Nanobody design against a Weeksellaceae demethylase

A tyrosine on a strand of the target, a demethylase from Weeksellaceae, offers both an aromatic ring and a hydrogen-bonding hydroxyl to the starting nanobody. Every structure here, and every gain, loss or tie, is a computational estimate rather than a measurement.

The target, possibly one domain of the protein: MAEIVENSKKFKVIKVTRAEINNAFGSLGICDACNCSAWTGYYIAVLNSWYCEEDYEKFTEAAKNYPEDHEYESKNFDNAKKLLKI

The starting nanobody: QVQLVESGGGLVQPGGSLRLSCAASGFTSRDFTSGWFRQDPGKEREFVAALSARDGSTAYADSVKGRFTISRDNAKNTLYLQMNNPKPEDTAVYYCARLWGIRGRYSPDDYSYWGQGTQVTVSS

This is the structural model for those sequences.
Amino acid sequence: MAEIVENSKKFKVIKVTRAEINNAFGSLGICDACNCSAWTGYYIAVLNSWYCEEDYEKFTEAAKNYPEDHEYESKNFDNAKKLLKI
Amino acid sequence: QVQLVESGGGLVQPGGSLRLSCAASGFTSRDFTSGWFRQDPGKEREFVAALSARDGSTAYADSVKGRFTISRDNAKNTLYLQMNNPKPEDTAVYYCARLWGIRGRYSPDDYSYWGQGTQVTVSS
Repeated sequence: MAEIVENSKKFKVIKVTRAEINNAFGSLGICDACNCSAWTGYYIAVLNSWYCEEDYEKFTEAAKNYPEDHEYESKNFDNAKKLLKI
Repeated sequence: QVQLVESGGGLVQPGGSLRLSCAASGFTSRDFTSGWFRQDPGKEREFVAALSARDGSTAYADSVKGRFTISRDNAKNTLYLQMNNPKPEDTAVYYCARLWGIRGRYSPDDYSYWGQGTQVTVSS
């Protein structure tokens, strides 16, 4: 079951398996950062993207959280929760 | 890891044109916003142009509006700066930069990844 997870820079993130992302979004379950397949990954709402764990960690380290992005992030997050039925 | 490599710099006559390229390697993600900055010796890097990942919108420094165009070719993972009608004051080292995010930003501090720079010299 998809799981909302805490992020150290307060990005809105959902841990989502390949099967769940495929069922909810019709996605192939390929990491949007490196194009590698993964069994489990992370939906990152501010990007509207699904990353493998390695690239999710790199994003968290390199990115900055801007207040101006919060409205877009919240819309994506709410939509993702609806599609994932959580 | 993202790597950025600028090319296309050199000597150009005023009123001519020059196109800078920035090849990216490593990540293939579309989630990077891109920018061009430039720097004179002893000064801080100056914003030139940005291209937002979210909607492809562009922003330019007032000093280059109407003369420079930022663009990208996603298939080649390459960012461009077309420099038309360059002036002597455009002489600088030009840097491409990326940030992990969706919006164009104007400060060098907003960008996490940088190329090595390419020299552009505008002579009379």

Numbering is sequential along each chain. Swaps are always in the nanobody, and the residues they contact are the target's. Each variant is made from, and compared with, the running best, initially the starting design.

Q: In CDR3, Arg105 lies against the target's Tyr66 and forms salt bridges with Glu68 and Asp69, while Asp109 makes a backbone hydrogen bond with Lys64. What does Arg105Phe/Asp109Trp do?

A: It is predicted to bind far more weakly, with no reliable pose. Phenylalanine cannot pair with the two acids, a plausible cause, though the bulky tryptophan may contribute.

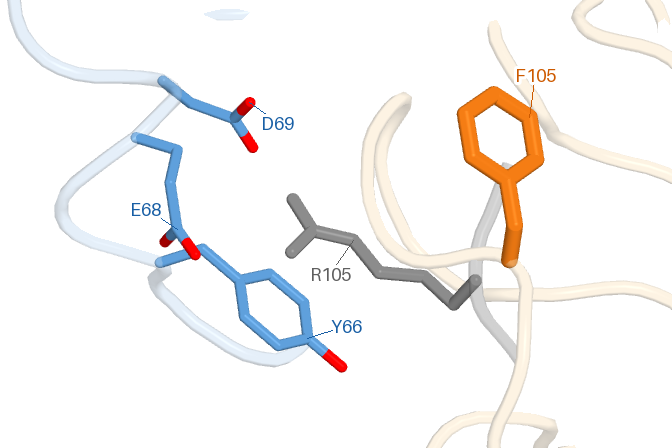
Arg105Phe overlaid on the earlier pose near Tyr66, Glu68 and Asp69, with the old side chain gray, the new one orange and target residues blue. Dashes in these pictures mark polar contacts in a single prediction; only those that persist from model to model count as bonds in the text.

Q: Gly26 in CDR1 has no lasting contact, while Arg103 in CDR3 hydrogen-bonds to the target's Glu68 backbone and pairs with Asp69. How does Gly26His/Arg103Gly fare?

A: It is predicted to bind more tightly and becomes the running best. His26 grazes Ala33 and Cys34, and Gly103 gives up the arginine's contacts. The nanobody's Asp31 gains packing on Tyr51, and its Arg54 and Trp100 on Leu47, so a slight reseating may explain the gain.

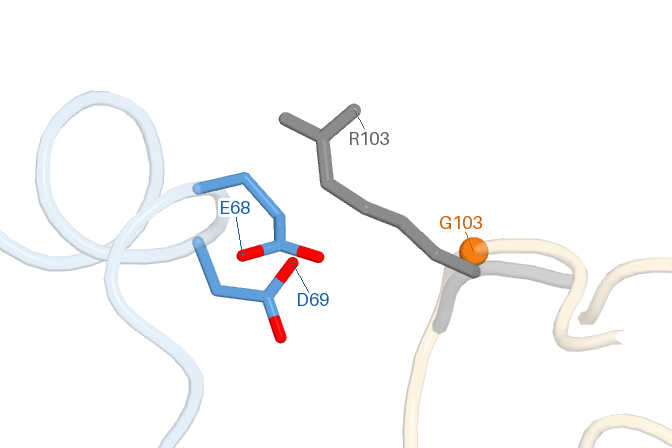
Arg103Gly beside the target's Glu68 and Asp69.

Q: Asp109 holds the target's Lys64 by a backbone hydrogen bond, and Tyr113 in CDR3 rests on Ala62. What follows from Asp109Asn/Tyr113Trp?

A: Binding is predicted to be weaker. Both contacts survive, but CDR1 loses its hold on the target's Ala33, and the nanobody's Arg54 leaves Leu47. The larger ring may shift the whole nanobody.

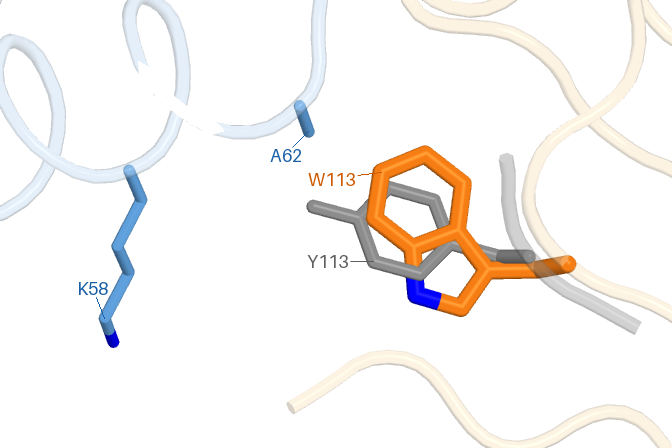
Tyr113Trp with the target's Lys58 and Ala62.

Q: Asp31 in CDR1 touches the target's Leu47 and hydrogen-bonds to Ser49 and Tyr51, while Tyr113 sits on Ala62. What about Asp31Asn/Tyr113Asn?

A: The pair is predicted to destabilize the complex greatly, and no dependable pose emerges. Asparagine changes the hydrogen-bonding pattern at 31 and removes a ring at 113, and either could matter.

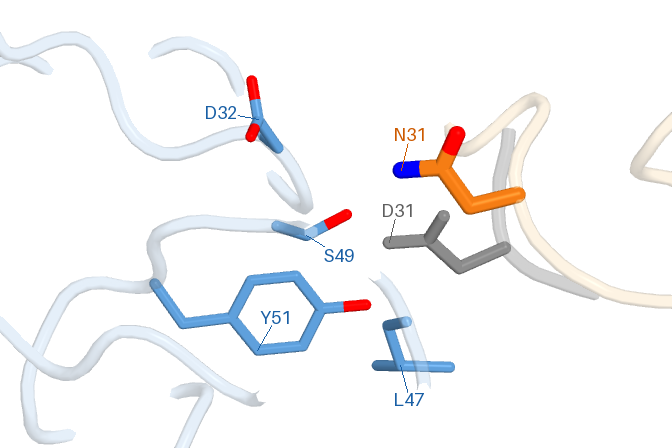
Asp31Asn overlaid on the earlier pose near the target's Leu47, Ser49 and Tyr51.

Q: Arg54 in CDR2 touches the target's Asn48 and hydrogen-bonds to Tyr72 and the Leu47 backbone. Trp100 in CDR3 hydrogen-bonds to Tyr51 and nestles among Leu47, Lys58, Phe59, Ala62 and Ala63. What does Arg54Tyr/Trp100Phe bring?

A: Much weaker binding is predicted, despite new backbone hydrogen bonds from CDR3. Tyr54 only leans on Tyr72. Phe100 keeps Leu47, Phe59 and Ala63, but both it and the nanobody's Asp31 lose Tyr51. Phenylalanine is smaller than tryptophan and lacks its ring NH, which probably contributes.

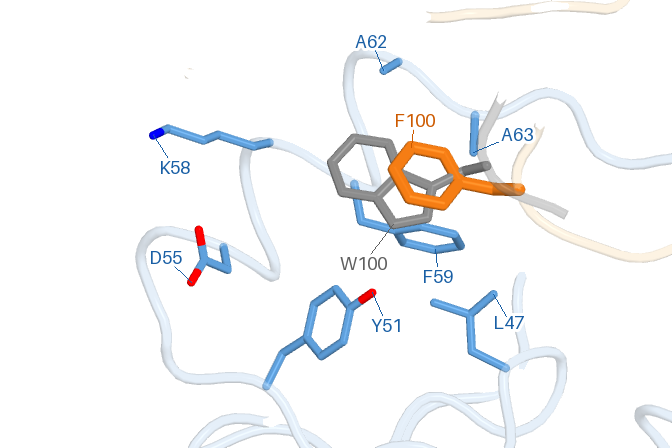
Trp100Phe among target residues including Leu47, Tyr51, Phe59 and Ala62.

Q: In CDR1, Phe27 lies against the target's Ala33, Asp55 and Lys58, and Arg30 now pairs with Asp32 and hydrogen-bonds to the Asn48 backbone. How does Phe27Leu/Arg30Asn compare?

A: It is predicted to bind much more weakly and cannot be placed reliably. Losing a flat ring and a salt bridge together may loosen CDR1.

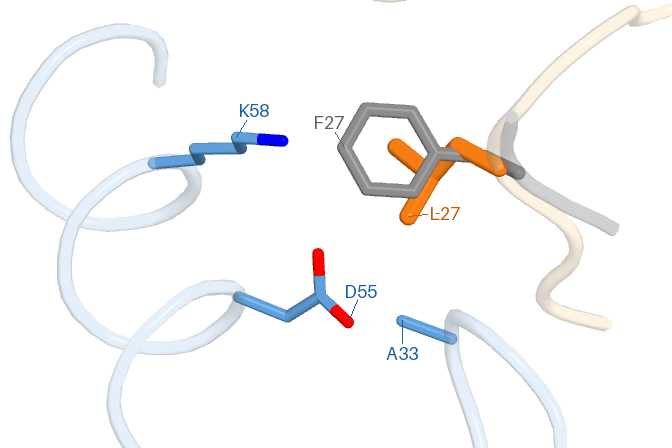
Phe27Leu near the target's Ala33, Asp55 and Lys58.

Q: Arg54 reaches the target's Leu47, Asn48 and Tyr72, and Arg105 spans Tyr66, Glu68 and Asp69. What happens with Arg54Ser/Arg105Ile?

A: A large destabilization is predicted, with no trustworthy pose. Serine may be too short to reach Tyr72, and isoleucine offers the acids no charge.

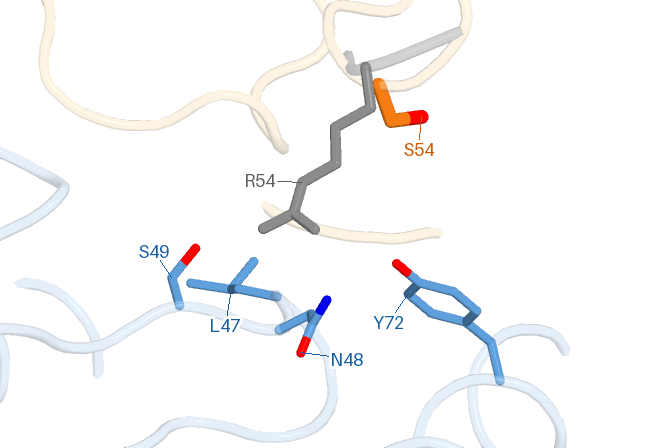
Arg54Ser overlaid on the earlier pose near the target's Leu47, Asn48 and Tyr72.

Q: Asp31 bonds to the target's Ser49 and Tyr51, and Asp109 to Lys64. What is the effect of Asp31Asn/Asp109Lys?

A: This variant is predicted to bind far more weakly, and its pose is uncertain. Lys109 might repel Lys64, but Asn31 has now appeared in two large losses and is also suspect.

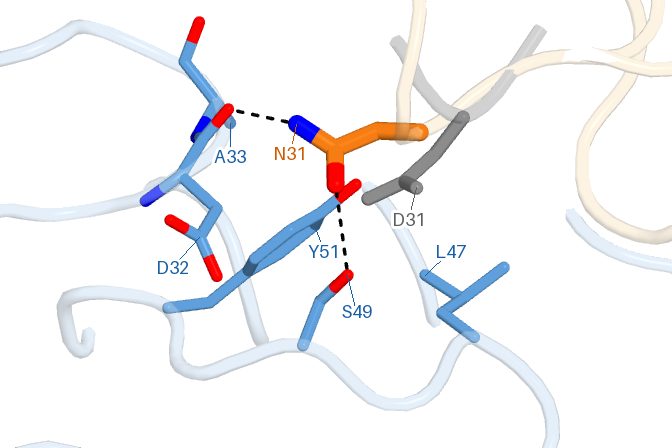
Asp31Asn with the target's Asp32, Leu47, Ser49 and Tyr51.

Q: Arg30 forms a salt bridge with the target's Asp32, and Ser112 in CDR3 hydrogen-bonds to the Ala62 backbone. Where does Arg30Leu/Ser112Arg lead?

A: The swaps are predicted to destabilize the complex severely, leaving no clear pose. Leucine cannot pair with Asp32, and arginine may be too long for the spot beside Ala62.

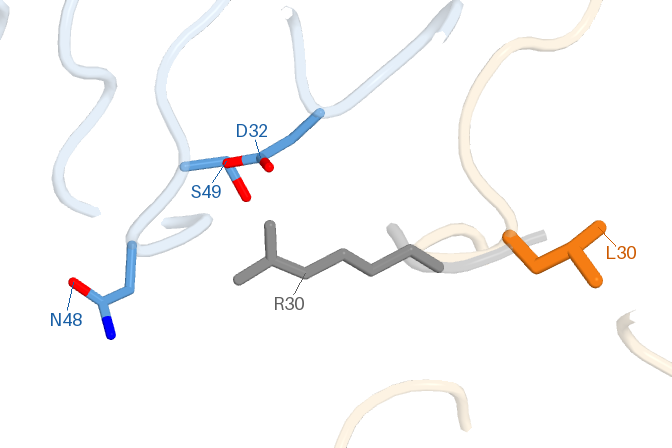
Arg30Leu overlaid on the earlier pose near the target's Asp32, Asn48 and Ser49.

Q: Phe27 covers the target's Ala33, Asp55 and Lys58, and Arg54 contacts Leu47, Asn48 and Tyr72. How does Phe27Tyr/Arg54Tyr do?

A: Predicted binding is much weaker, without a settled pose. The added hydroxyl at 27 may not fit, or a rigid ring may suit position 54 poorly.

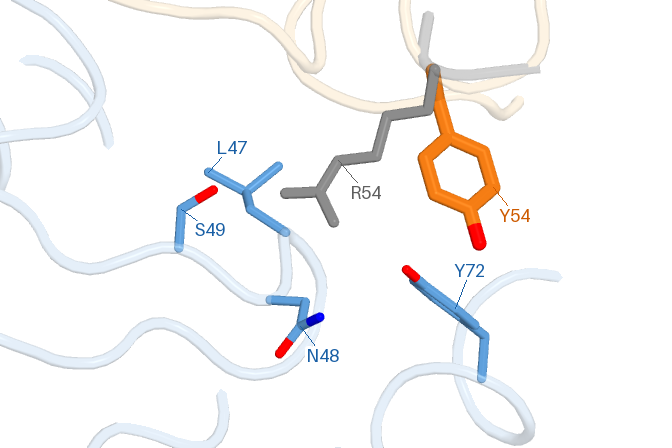
Arg54Tyr overlaid on the earlier pose near the target's Leu47, Asn48 and Tyr72.

Q: Thr28 in CDR1 hydrogen-bonds to the backbone of the target's Asp32 and Ala33, and Arg105 pairs with Glu68 and Asp69. What comes of Thr28Ala/Arg105Asp?

A: The result is predicted to bind far more weakly, with no credible placement. Alanine lacks threonine's hydroxyl, and Asp105 would face two like charges, which probably repel it.

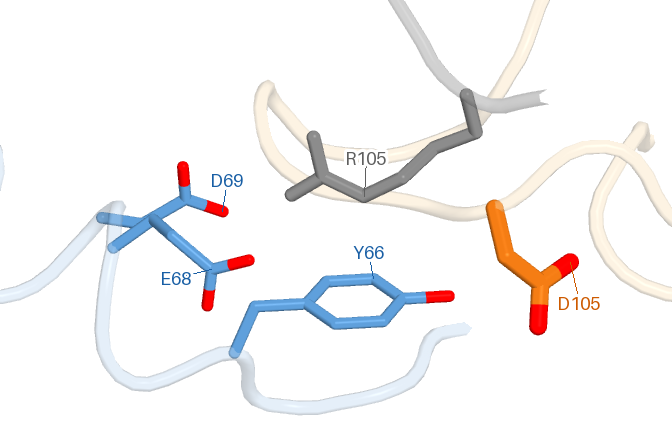
Arg105Asp beside the target's Tyr66, Glu68 and Asp69.

Q: Phe27 rests on the target's Ala33, Asp55 and Lys58, and Trp100 sits between Tyr51 and the helix carrying Phe59. What does Phe27Ile/Trp100Phe change?

A: It is predicted to destabilize the complex sharply, and no firm pose is found. Both side chains shrink, probably leaving gaps, and the tryptophan's bond to Tyr51 becomes impossible.

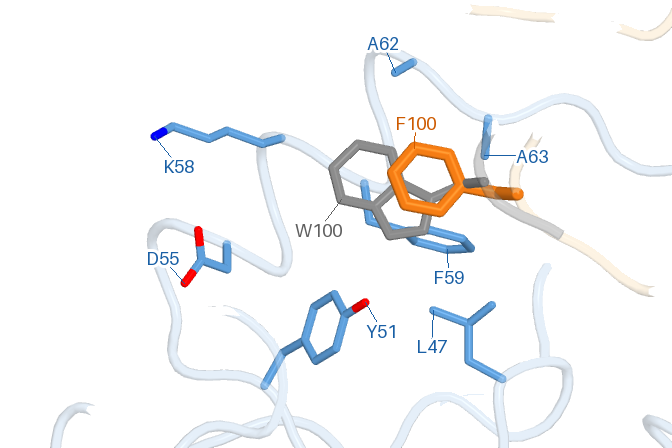
Trp100Phe with the target's Tyr51, Lys58, Phe59 and Ala62.

Q: Gly103 has no lasting contact, and Ser112 bonds to the target's Ala62 backbone. What about Gly103Arg/Ser112Thr?

A: Tighter binding is predicted, and this becomes the running best, with His26 retained. Arg103 regains the Glu68 backbone bond and the Asp69 salt bridge, while Thr112 only brushes Ala62. The nanobody's Ile102 gains Leu47, and its Arg54 trades hydrogen bonds for packing on Tyr72. The restored charge pair may help, suggesting that the earlier gain owed more to His26 than to Gly103.

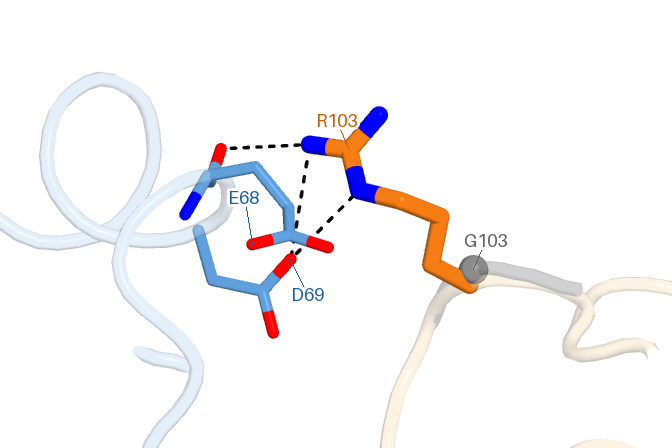
Gly103Arg beside the target's Glu68 and Asp69.

Q: Asp31 touches the target's Leu47 and bonds to Ser49 and Tyr51, and Arg54 now just lies against Tyr72. How does Asp31Gly/Arg54Leu fare?

A: Predicted binding is about the same, so the running best stands. Leu54 keeps the Tyr72 contact, while Gly31 only skims Leu47 and Tyr51. The nanobody's Arg30 loses its bonds to Asn48 and Ser49, and its Asp110 gains a salt bridge with Lys64. Asp31's hydrogen bonds thus seem dispensable here, though losses and gains may cancel.

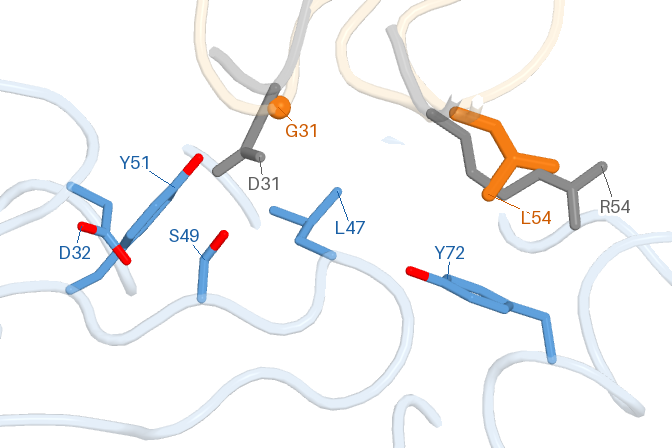
Asp31Gly/Arg54Leu with the target's Leu47, Ser49, Tyr51 and Tyr72.

Q: Asp31 sits by the target's Leu47, Ser49 and Tyr51, and Arg105 by Tyr66, Glu68 and Asp69. What does Asp31Phe/Arg105Leu do?

A: The variant is predicted to bind much more weakly and has no reliable pose. A ring may crowd position 31, and leucine forfeits both salt bridges at 105.

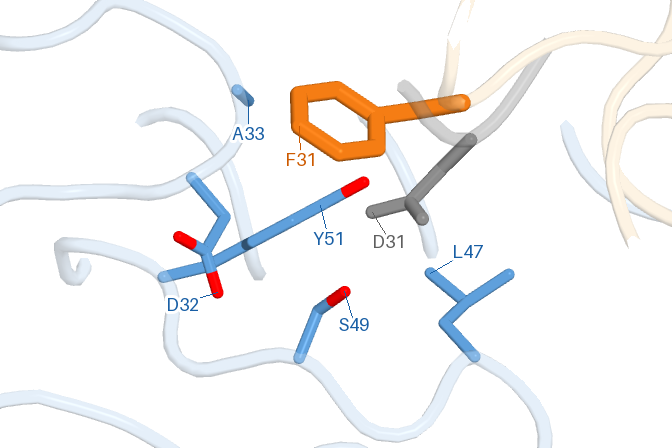
Asp31Phe overlaid on the earlier pose near the target's Leu47, Ser49 and Tyr51.

Q: Phe27 now touches the target's Ala33, and Trp100 contacts Tyr51, Lys58, Phe59 and Ala62. What follows from Phe27Trp/Trp100Leu?

A: Strong destabilization is predicted, and the placement is doubtful. Leucine can match neither tryptophan's broad surface nor its hydrogen bond, and Trp27 may be too large.

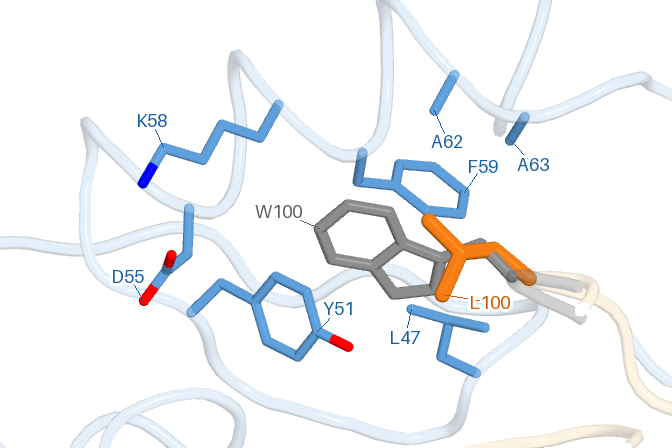
Trp100Leu among the target's Tyr51, Lys58, Phe59 and Ala62.

Q: Arg54 leans on the target's Tyr72, and Gly104 in CDR3 has no lasting contact. How does Arg54Leu/Gly104Leu compare?

A: The pair is predicted to stabilize the complex and is carried forward. Leu54 keeps Tyr72, Leu104 makes no regular contact, and the nanobody's Ile102 loses Leu47 and Asp69. These contacts do not explain the gain, though replacing glycine might stiffen the loop.

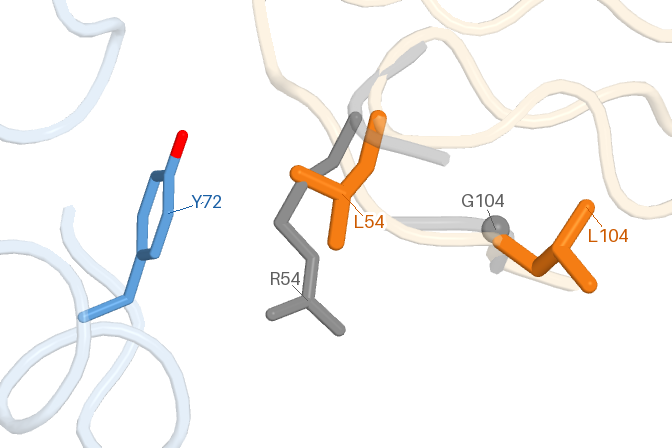
Arg54Leu/Gly104Leu with the target's Tyr72.

That variant is the overall best. It differs from the start by Gly26His/Arg54Leu/Gly104Leu/Ser112Thr and is predicted to bind far more tightly, with a confidently modelled interface.

Its sequence: QVQLVESGGGLVQPGGSLRLSCAASHFTSRDFTSGWFRQDPGKEREFVAALSALDGSTAYADSVKGRFTISRDNAKNTLYLQMNNPKPEDTAVYYCARLWGIRLRYSPDDYTYWGQGTQVTVSS

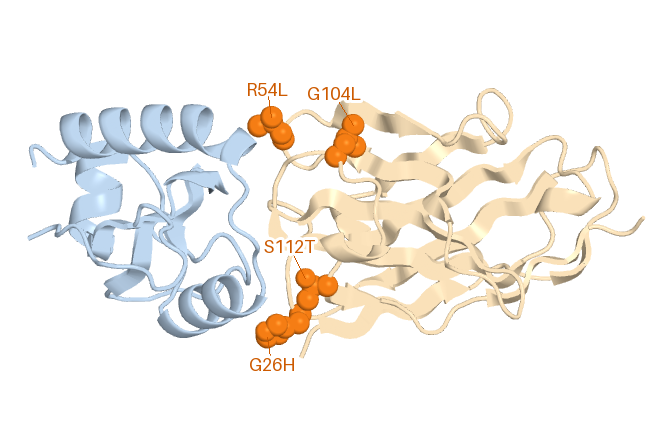
The whole final complex, with the target pale blue, the nanobody pale orange and side chains that differ from the start as orange spheres.

Because swaps came in pairs, advice on single positions is inference. The predictions favor Trp100 at the center, bonding to the target's Tyr51 and packing against the Lys58 to Ala63 stretch, and Arg105 facing Tyr66, Glu68 and Asp69, supported by Arg103. In CDR1 they favor Phe27 against the target's Ala33, Thr28 bonding to the neighboring backbone, Arg30 pairing with Asp32, and Asp31 at Ser49 and Tyr51, although glycine is tolerated at 31 alongside Leu54.

The target's Tyr72 suits aliphatic partners such as Leu54 and Ile102. Further along CDR3, the favored design has Asp109 at the target's Lys64, Asp110 at Tyr66 and a small hydroxyl-bearing residue, Thr112, at the Ala62 backbone. The predictions argue against shrinking Trp100, removing the positive charge at 30 or 105, replacing Phe27 or Tyr113, and placing asparagine or phenylalanine at 31, tyrosine or serine at 54, or long or bulky side chains at 109 and 112.